Fitting a nanobody to an Aspergillus ABM domain-containing protein

A protein surface that mixes greasy side chains, charges and exposed backbone poses a chemical problem: a binder has to cover the nonpolar parts while compensating the polar groups for the water they lose. Here that surface belonged to an ABM domain-containing protein from Aspergillus, and the binder was a nanobody.

The target sequence was: MAEIHLIATLRPAPGKAAEVHPSHFLPRFALRRSLFTDLQLRQILCETAENVEQLEPSCLTFLLTECRRPDDTIEFKVIERWASQEALEQHQHKSWLRTMYTAFDERDLLAGPEEIEMLKVISGFTTR

The starting nanobody was: QVQLQESGGGLVQAGGSLRLSCAASGSDVRVLRMGWYRQAPGKEREFVATIISIFFAKYADSVKGRFTISRDNAKNTVYLQMNSLKPEDTAVYYCAVKGRRREDGGESTYYWGQGTQVTVSS

Computed backbone of the complex, before any changes:
Amino acid sequence: MAEIHLIATLRPAPGKAAEVHPSHFLPRFALRRSLFTDLQLRQILCETAENVEQLEPSCLTFLLTECRRPDDTIEFKVIERWASQEALEQHQHKSWLRTMYTAFDERDLLAGPEEIEMLKVISGFTTR
Amino acid sequence: QVQLQESGGGLVQAGGSLRLSCAASGSDVRVLRMGWYRQAPGKEREFVATIISIFFAKYADSVKGRFTISRDNAKNTVYLQMNSLKPEDTAVYYCAVKGRRREDGGESTYYWGQGTQVTVSS
């Protein structure tokens, strides 16, 4: 079976003037709104990465990374390697992924849609 | 503001297929959720399908397994592939996109297209 390589790019929406505090994504404590959409997005992505690490053994690599763009905004990239197409498809149906996308939409956390780039490996290695 | 233009409607025999397209344009086209609704004569507008990411879509029960929603983020375009069409799918199909929340904390605005007619004859 061929491994699947992809990069997901997520760009935080601009902060909202009506938000009061940074918050984390726990139901009983999620009554506050935040001016820092990048912090909220980071928290949710970290929670997703933890679930993938603990519960999806067919995910071979899941690296949440960030970079600063020339316009001084933060961009997140998730570098992913899956054991097979079937593994990636099973991931897409996980409840925590549905929860993640619902939060992005309800909280208006993204500046635009998530970008997914499927990659064909030409050369290189992952582990020595 | 966001402008939406639907295309791809028409007349088709029952069991046939059509593909609808909706291109979004405007100065504020950074939309997360795009979707399709339909309105048959004498009925209220009803939900058909929505897509939040290329991996996450939801469908009305009446179209599951027959319709597929997809998106091309580079073109800001959403598609609805309609297979195994039935006379009861006859309706005007509307594209909808959810805009960003307003800076004052108000609710997001939905933008609607003009609609495209789909007619399925038996």

Every structure and outcome here was a computational prediction, not a laboratory measurement. Numbering ran sequentially along each chain, without an antibody scheme. Each step mutated the best nanobody so far, the incumbent, and was judged against it.

We began with glutamate 103 to methionine, in CDR3. The predicted binding call was a large gain, and this became the incumbent. Glutamate had only grazed target Ala17 and Ala18, and methionine made no lasting contact. Instead, the nanobody shifted. Its Arg30 and Leu32 met target Gly112, and its Ser53 hydrogen-bonded to target Glu114, while its Asn73 and Arg101 lost their packing against target Pro113 and Asp108. The contacts did not reveal why it moved.

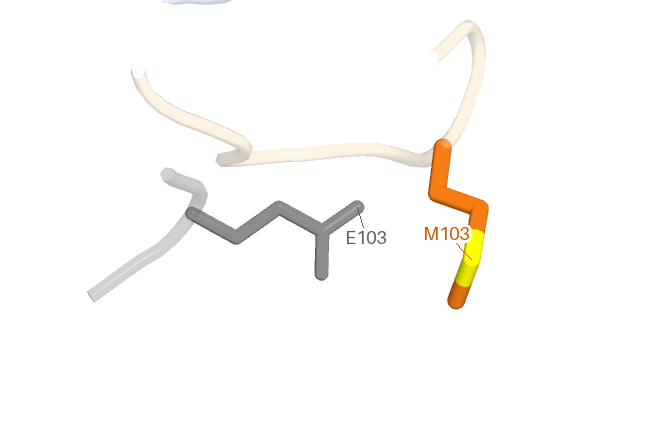
Glutamate 103 to methionine, with the old binder laid onto the new pose, the old side chain gray and the new orange; target residues, blue in other close-ups, were too distant to draw. Each close-up shows one of several predicted models, with close polar atoms joined by dashes; a bond that most other predictions lack is treated as absent in the text.

Next came lysine 98 to leucine, in CDR3. Predicted affinity was severely compromised. Lysine had formed a salt bridge with target Asp105 and a hydrogen bond to its backbone. A leucine side chain could do neither, which probably explained why the variant could not be placed reliably.

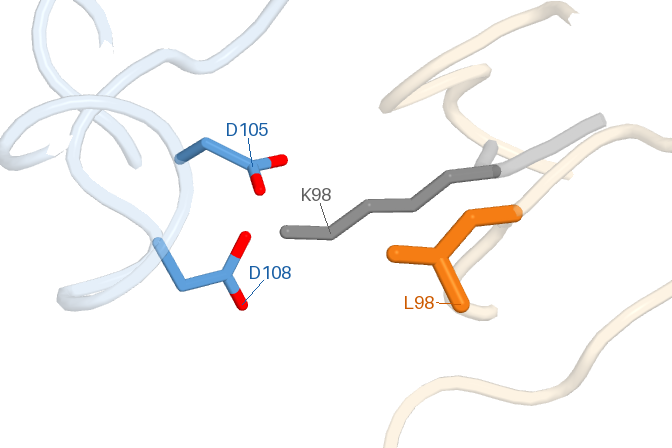
Lysine 98 to leucine, laid onto the earlier pose beside target Asp105 and Asp108.

The third step paired arginine 30 to serine, in CDR1, with isoleucine 52 to methionine, in CDR2. Our model suggested that this greatly hindered recognition. Arginine had rested against target Gly112 and isoleucine against target Asp105. No dependable arrangement emerged, and neither mutation could be blamed alone.

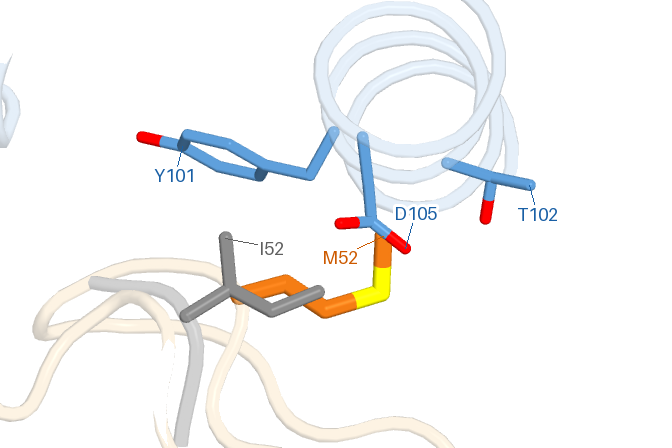
Isoleucine 52 to methionine, with target Tyr101, Thr102 and Asp105.

For isoleucine 52 to tryptophan, the computed binding call was a loss. Both side chains lay against target Asp105. Binder Ser53 and Asn73 gained contacts, but binder Arg30 left target Gly112, and binder Arg100 lost contacts with target Ala111 and the Asp108 backbone. The bulky ring may have unsettled the neighboring loops.

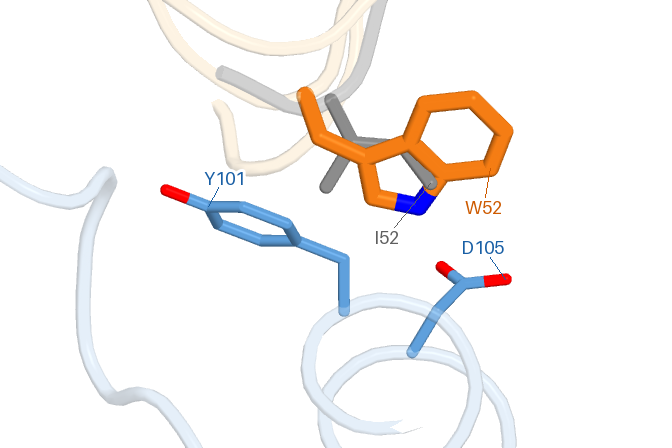
Isoleucine 52 to tryptophan, with target Tyr101 and Asp105.

Then came valine 31 to isoleucine, in CDR1, with isoleucine 52 to methionine. Predicted affinity improved, and both were kept. Position 31 still only brushed target Pro113. Methionine retained the contact with target Asp105 and reached target Tyr101, against which binder Ser53 no longer packed. A flexible thioether plausibly suited that aromatic ring, although its contribution was not isolated.

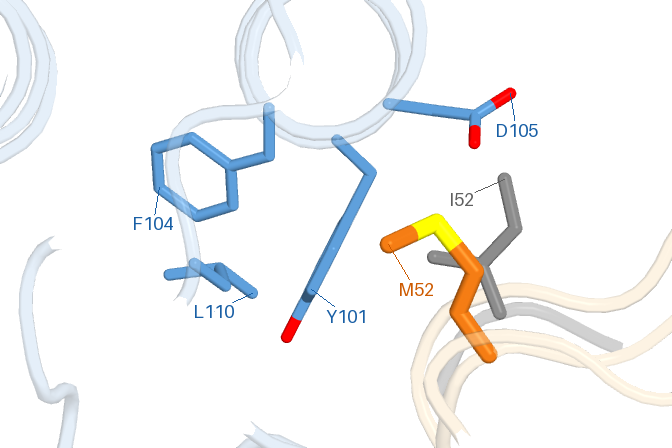
Isoleucine 52 to methionine, with target Tyr101, Phe104, Asp105 and Leu110.

Our model suggested that the next mutation, isoleucine 31 to phenylalanine, strongly hindered recognition. Isoleucine had scarcely met target Pro113, yet its replacement left the complex unsettled. Perhaps the loop had room for valine or isoleucine but not for a ring.

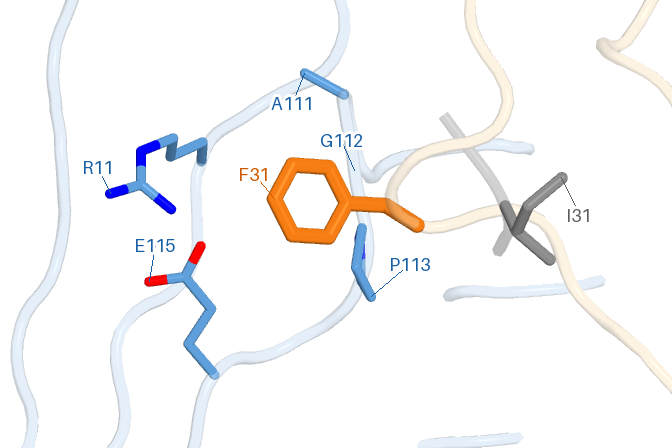
Isoleucine 31 to phenylalanine, laid onto the earlier pose near target Arg11, Pro113 and Glu115.

Step seven changed leucine 32 to lysine, isoleucine 54 to glutamate and glycine 105 to lysine, one in each CDR. The binding prediction was a large loss, with no trustworthy placement. Leucine had covered target Leu110 and Gly112, isoleucine had met target Ile116, and glycine had skimmed target Pro14. Burying charges against such nonpolar partners was probably costly.

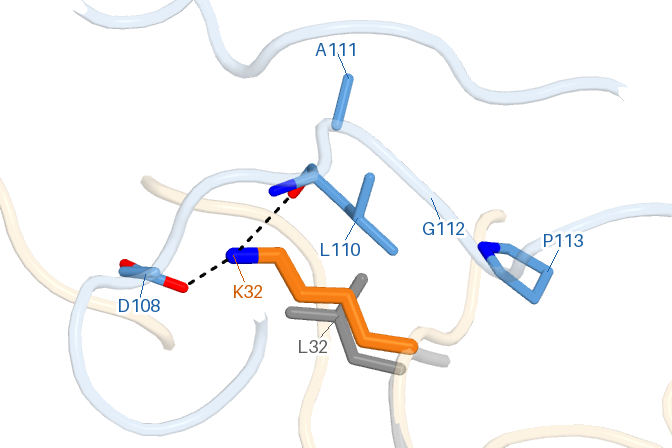
Leucine 32 to lysine, with target Asp108, Leu110 and Gly112.

With arginine 30 to asparagine, modelled affinity was essentially unaltered, and the incumbent stayed. Asparagine kept the contact with target Gly112, removed a like charge near target Arg11 and hydrogen-bonded to the backbone of target Ala111. Binder Phe55 also reached target Leu6. These attractive-looking changes brought no clear benefit.

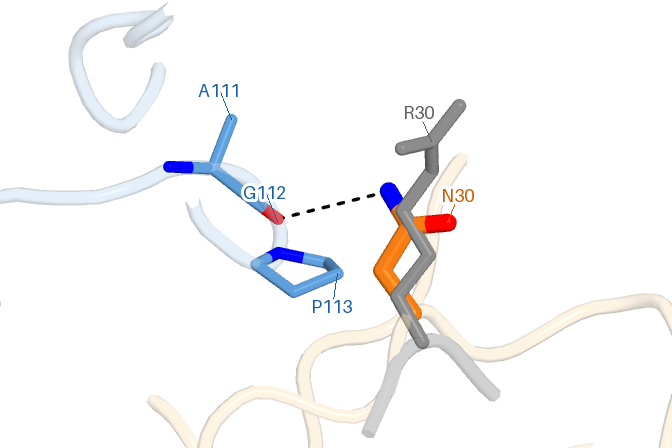
Arginine 30 to asparagine, with target Ala111, Gly112 and Pro113.

The next step combined aspartate 28 to serine and arginine 30 to serine, in CDR1, with alanine 57 to threonine, in CDR2. Our model suggested enhanced recognition, and all three were carried forward. Position 28 had no stable partner before or after. Ser30 gave up target Gly112 for a hydrogen bond to the Ala111 backbone and removed the charge near target Arg11. Thr57 hydrogen-bonded through its backbone to target Arg98, which alanine had only grazed. Binder Ser30 and Met52 had fared badly together in step three, so their value apparently depended on the surrounding sequence.

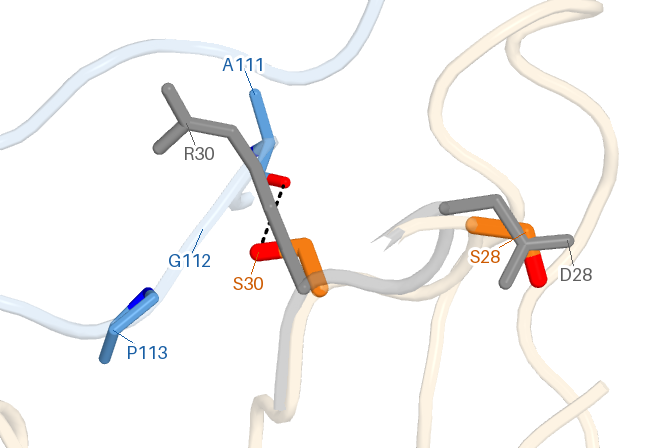
Arginine 30 to serine and aspartate 28 to serine, with target Ala111, Gly112 and Pro113.

For arginine 33 to serine, in CDR1, together with lysine 98 to tyrosine, the predicted call was a large loss of binding. Both original residues had formed salt bridges with target Asp105, and without them no convincing complex emerged. As with leucine at 98, the likely problem was withdrawing positive charge from that aspartate.

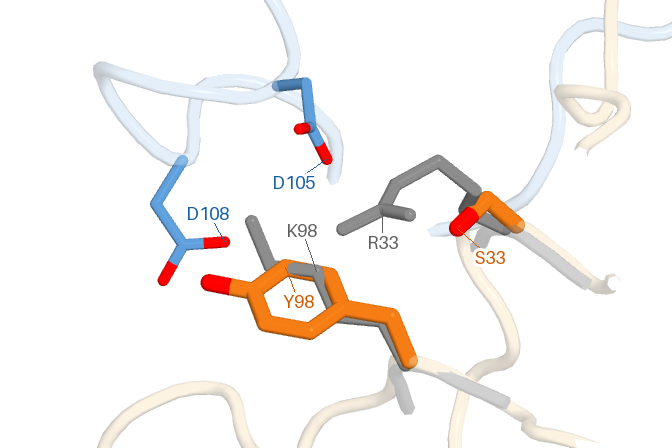
Lysine 98 to tyrosine and arginine 33 to serine, laid onto the earlier pose beside target Asp105 and Asp108.

Glutamate 107 to arginine, in CDR3, left predicted affinity about the same and was not kept. A salt bridge with target Lys16 gave way to a glancing contact with target Asp108. That bridge was apparently dispensable, as ion pairs competing with water often are.

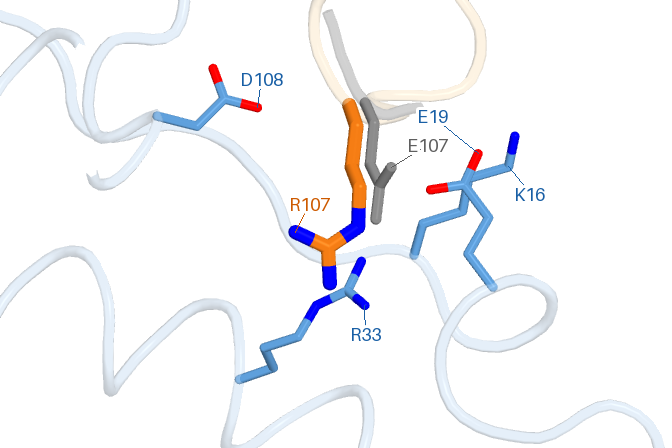
Glutamate 107 to arginine, with the target's Lys16, Glu19, Arg33 and Asp108.

Our model suggested that threonine 109 to glutamine, also in CDR3, did not appreciably affect recognition. Neither side chain engaged the target consistently, and the incumbent stood.

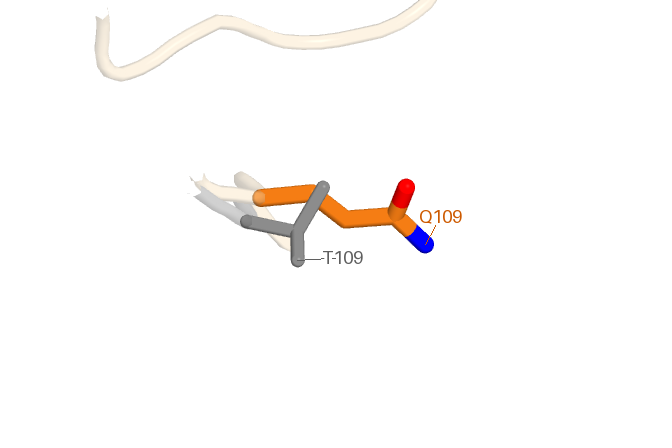
Threonine 109 to glutamine, with no target residue near enough to draw.

Then came leucine 32 to phenylalanine, serine 53 to aspartate and serine 108 to threonine, spanning the three CDRs. The computed binding call was a large loss. Phenylalanine added target Ala111 and Pro113 to leucine's contacts, but aspartate lost serine's hydrogen bond to target Glu114, possibly through repulsion between the acids. Threonine kept a hydrogen bond to target Asp108 but lost the one from its own backbone. Binder Lys98 replaced Arg100 in bridging to that aspartate, and binder Phe55 left target Leu88. Broader contact at one position did not rescue the combination.

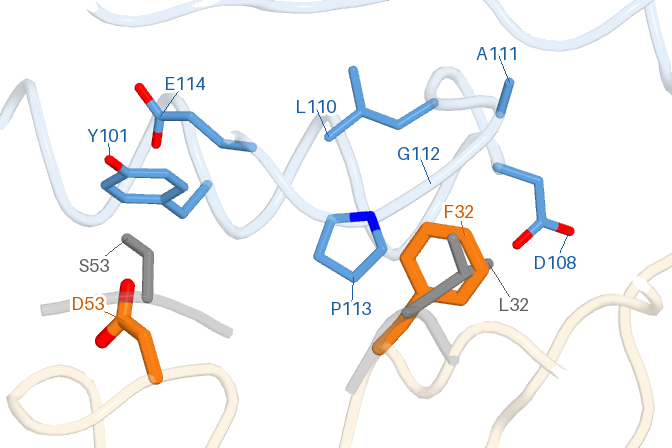
Leucine 32 to phenylalanine and serine 53 to aspartate, with target Tyr101, Leu110, Pro113 and Glu114.

Step fourteen joined isoleucine 31 to valine with two CDR3 mutations, arginine 100 to glutamate and glycine 105 to leucine. Predicted affinity was badly compromised. Valine still brushed target Pro113, while leucine lost glycine's light touch on target Pro14. Arginine had formed a salt bridge with target Asp108 and bonded to the backbone there and at Leu110; glutamate merely skimmed target Ala111. Binder Lys98 and Arg101 picked up contacts with target Asp108, but binder Ser108 lost its backbone bond to it. The charge reversal was the likeliest cause, though it was not tested alone.

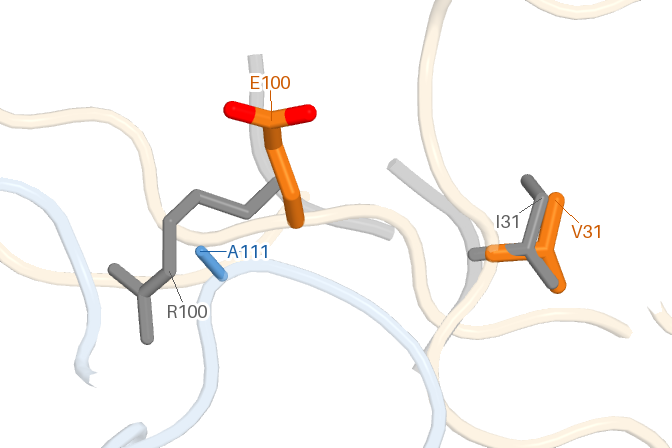
Arginine 100 to glutamate and isoleucine 31 to valine, with the old binder laid onto the new pose near target Ala111.

Our model suggested that threonine 57 to tyrosine, together with serine 108 to tryptophan, greatly hindered recognition. The original residues had hydrogen-bonded to target Arg98 and Asp108, respectively, and the variant found no reliable fit. Either ring might have prevented the close approach those bonds required.

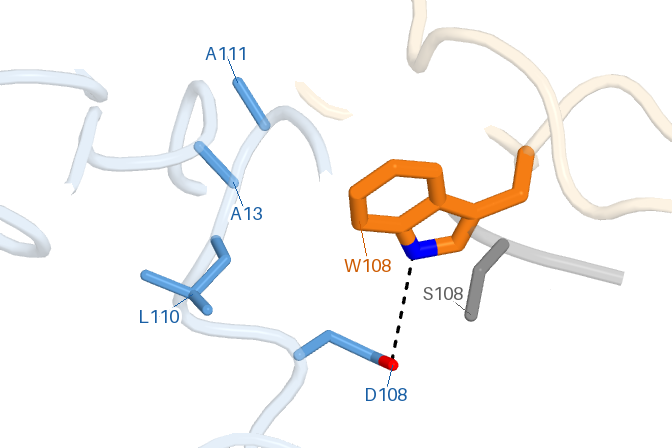
Serine 108 to tryptophan, with target Ala13, Asp108, Leu110 and Ala111.

Next, in CDR3, came glycine 99 to alanine, methionine 103 to aspartate and tyrosine 110 to glutamate. The predicted binding call was a gain, and all three were kept. None of these positions held the target steadily before or after. Binder Phe55 gained target Leu6, while binder Arg100 lost its bond to the backbone of target Asp108. A change in loop shape was possible, but the contacts did not explain the gain.

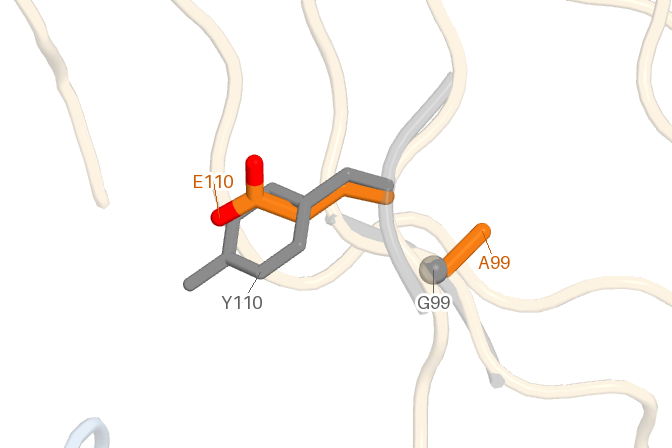
Glycine 99 to alanine and tyrosine 110 to glutamate, with no target residue near enough to draw.

That incumbent was the best design overall, predicted to bind far better than the start. It carried Ser28, Ser30, Ile31, Met52, Thr57, Ala99, Asp103 and Glu110.

Its sequence was: QVQLQESGGGLVQAGGSLRLSCAASGSSVSILRMGWYRQAPGKEREFVATIMSIFFTKYADSVKGRFTISRDNAKNTVYLQMNSLKPEDTAVYYCAVKARRRDDGGESTEYWGQGTQVTVSS

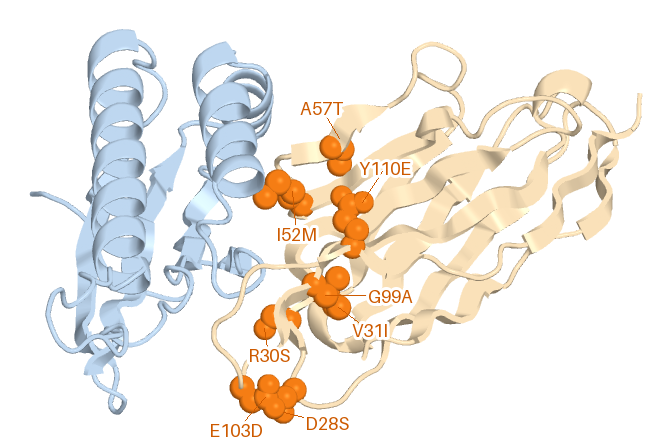
The final complex, with the target pale blue, the binder pale orange and side chains that differ from the start as orange spheres.

So what did this target want? The predictions favored positive charge facing its aspartates: binder Arg33 and Lys98 at target Asp105, and binder Arg100 at target Asp108. They favored nonpolar cover alongside, with binder Leu32 on target Leu110 and Gly112, binder Met52 on target Tyr101, and binder Ile54 on target Ile116. The binder's aromatic Phe55 and Phe56, never mutated, extended that cover to target Leu6, Leu88, Gln92 and Arg98. Small polar residues at binder positions 53, 57 and 108 supplied hydrogen bonds to target Glu114, Arg98 and Asp108.

The predictions disfavored removing those positive charges, putting charges at binder positions 32, 53 or 54, and placing large rings at 31, 32, 52, 57 or 108, although much of that evidence came from combined mutations. They also favored attention to CDR3 residues outside direct contact, where changes could apparently improve how the rest of the nanobody met the target.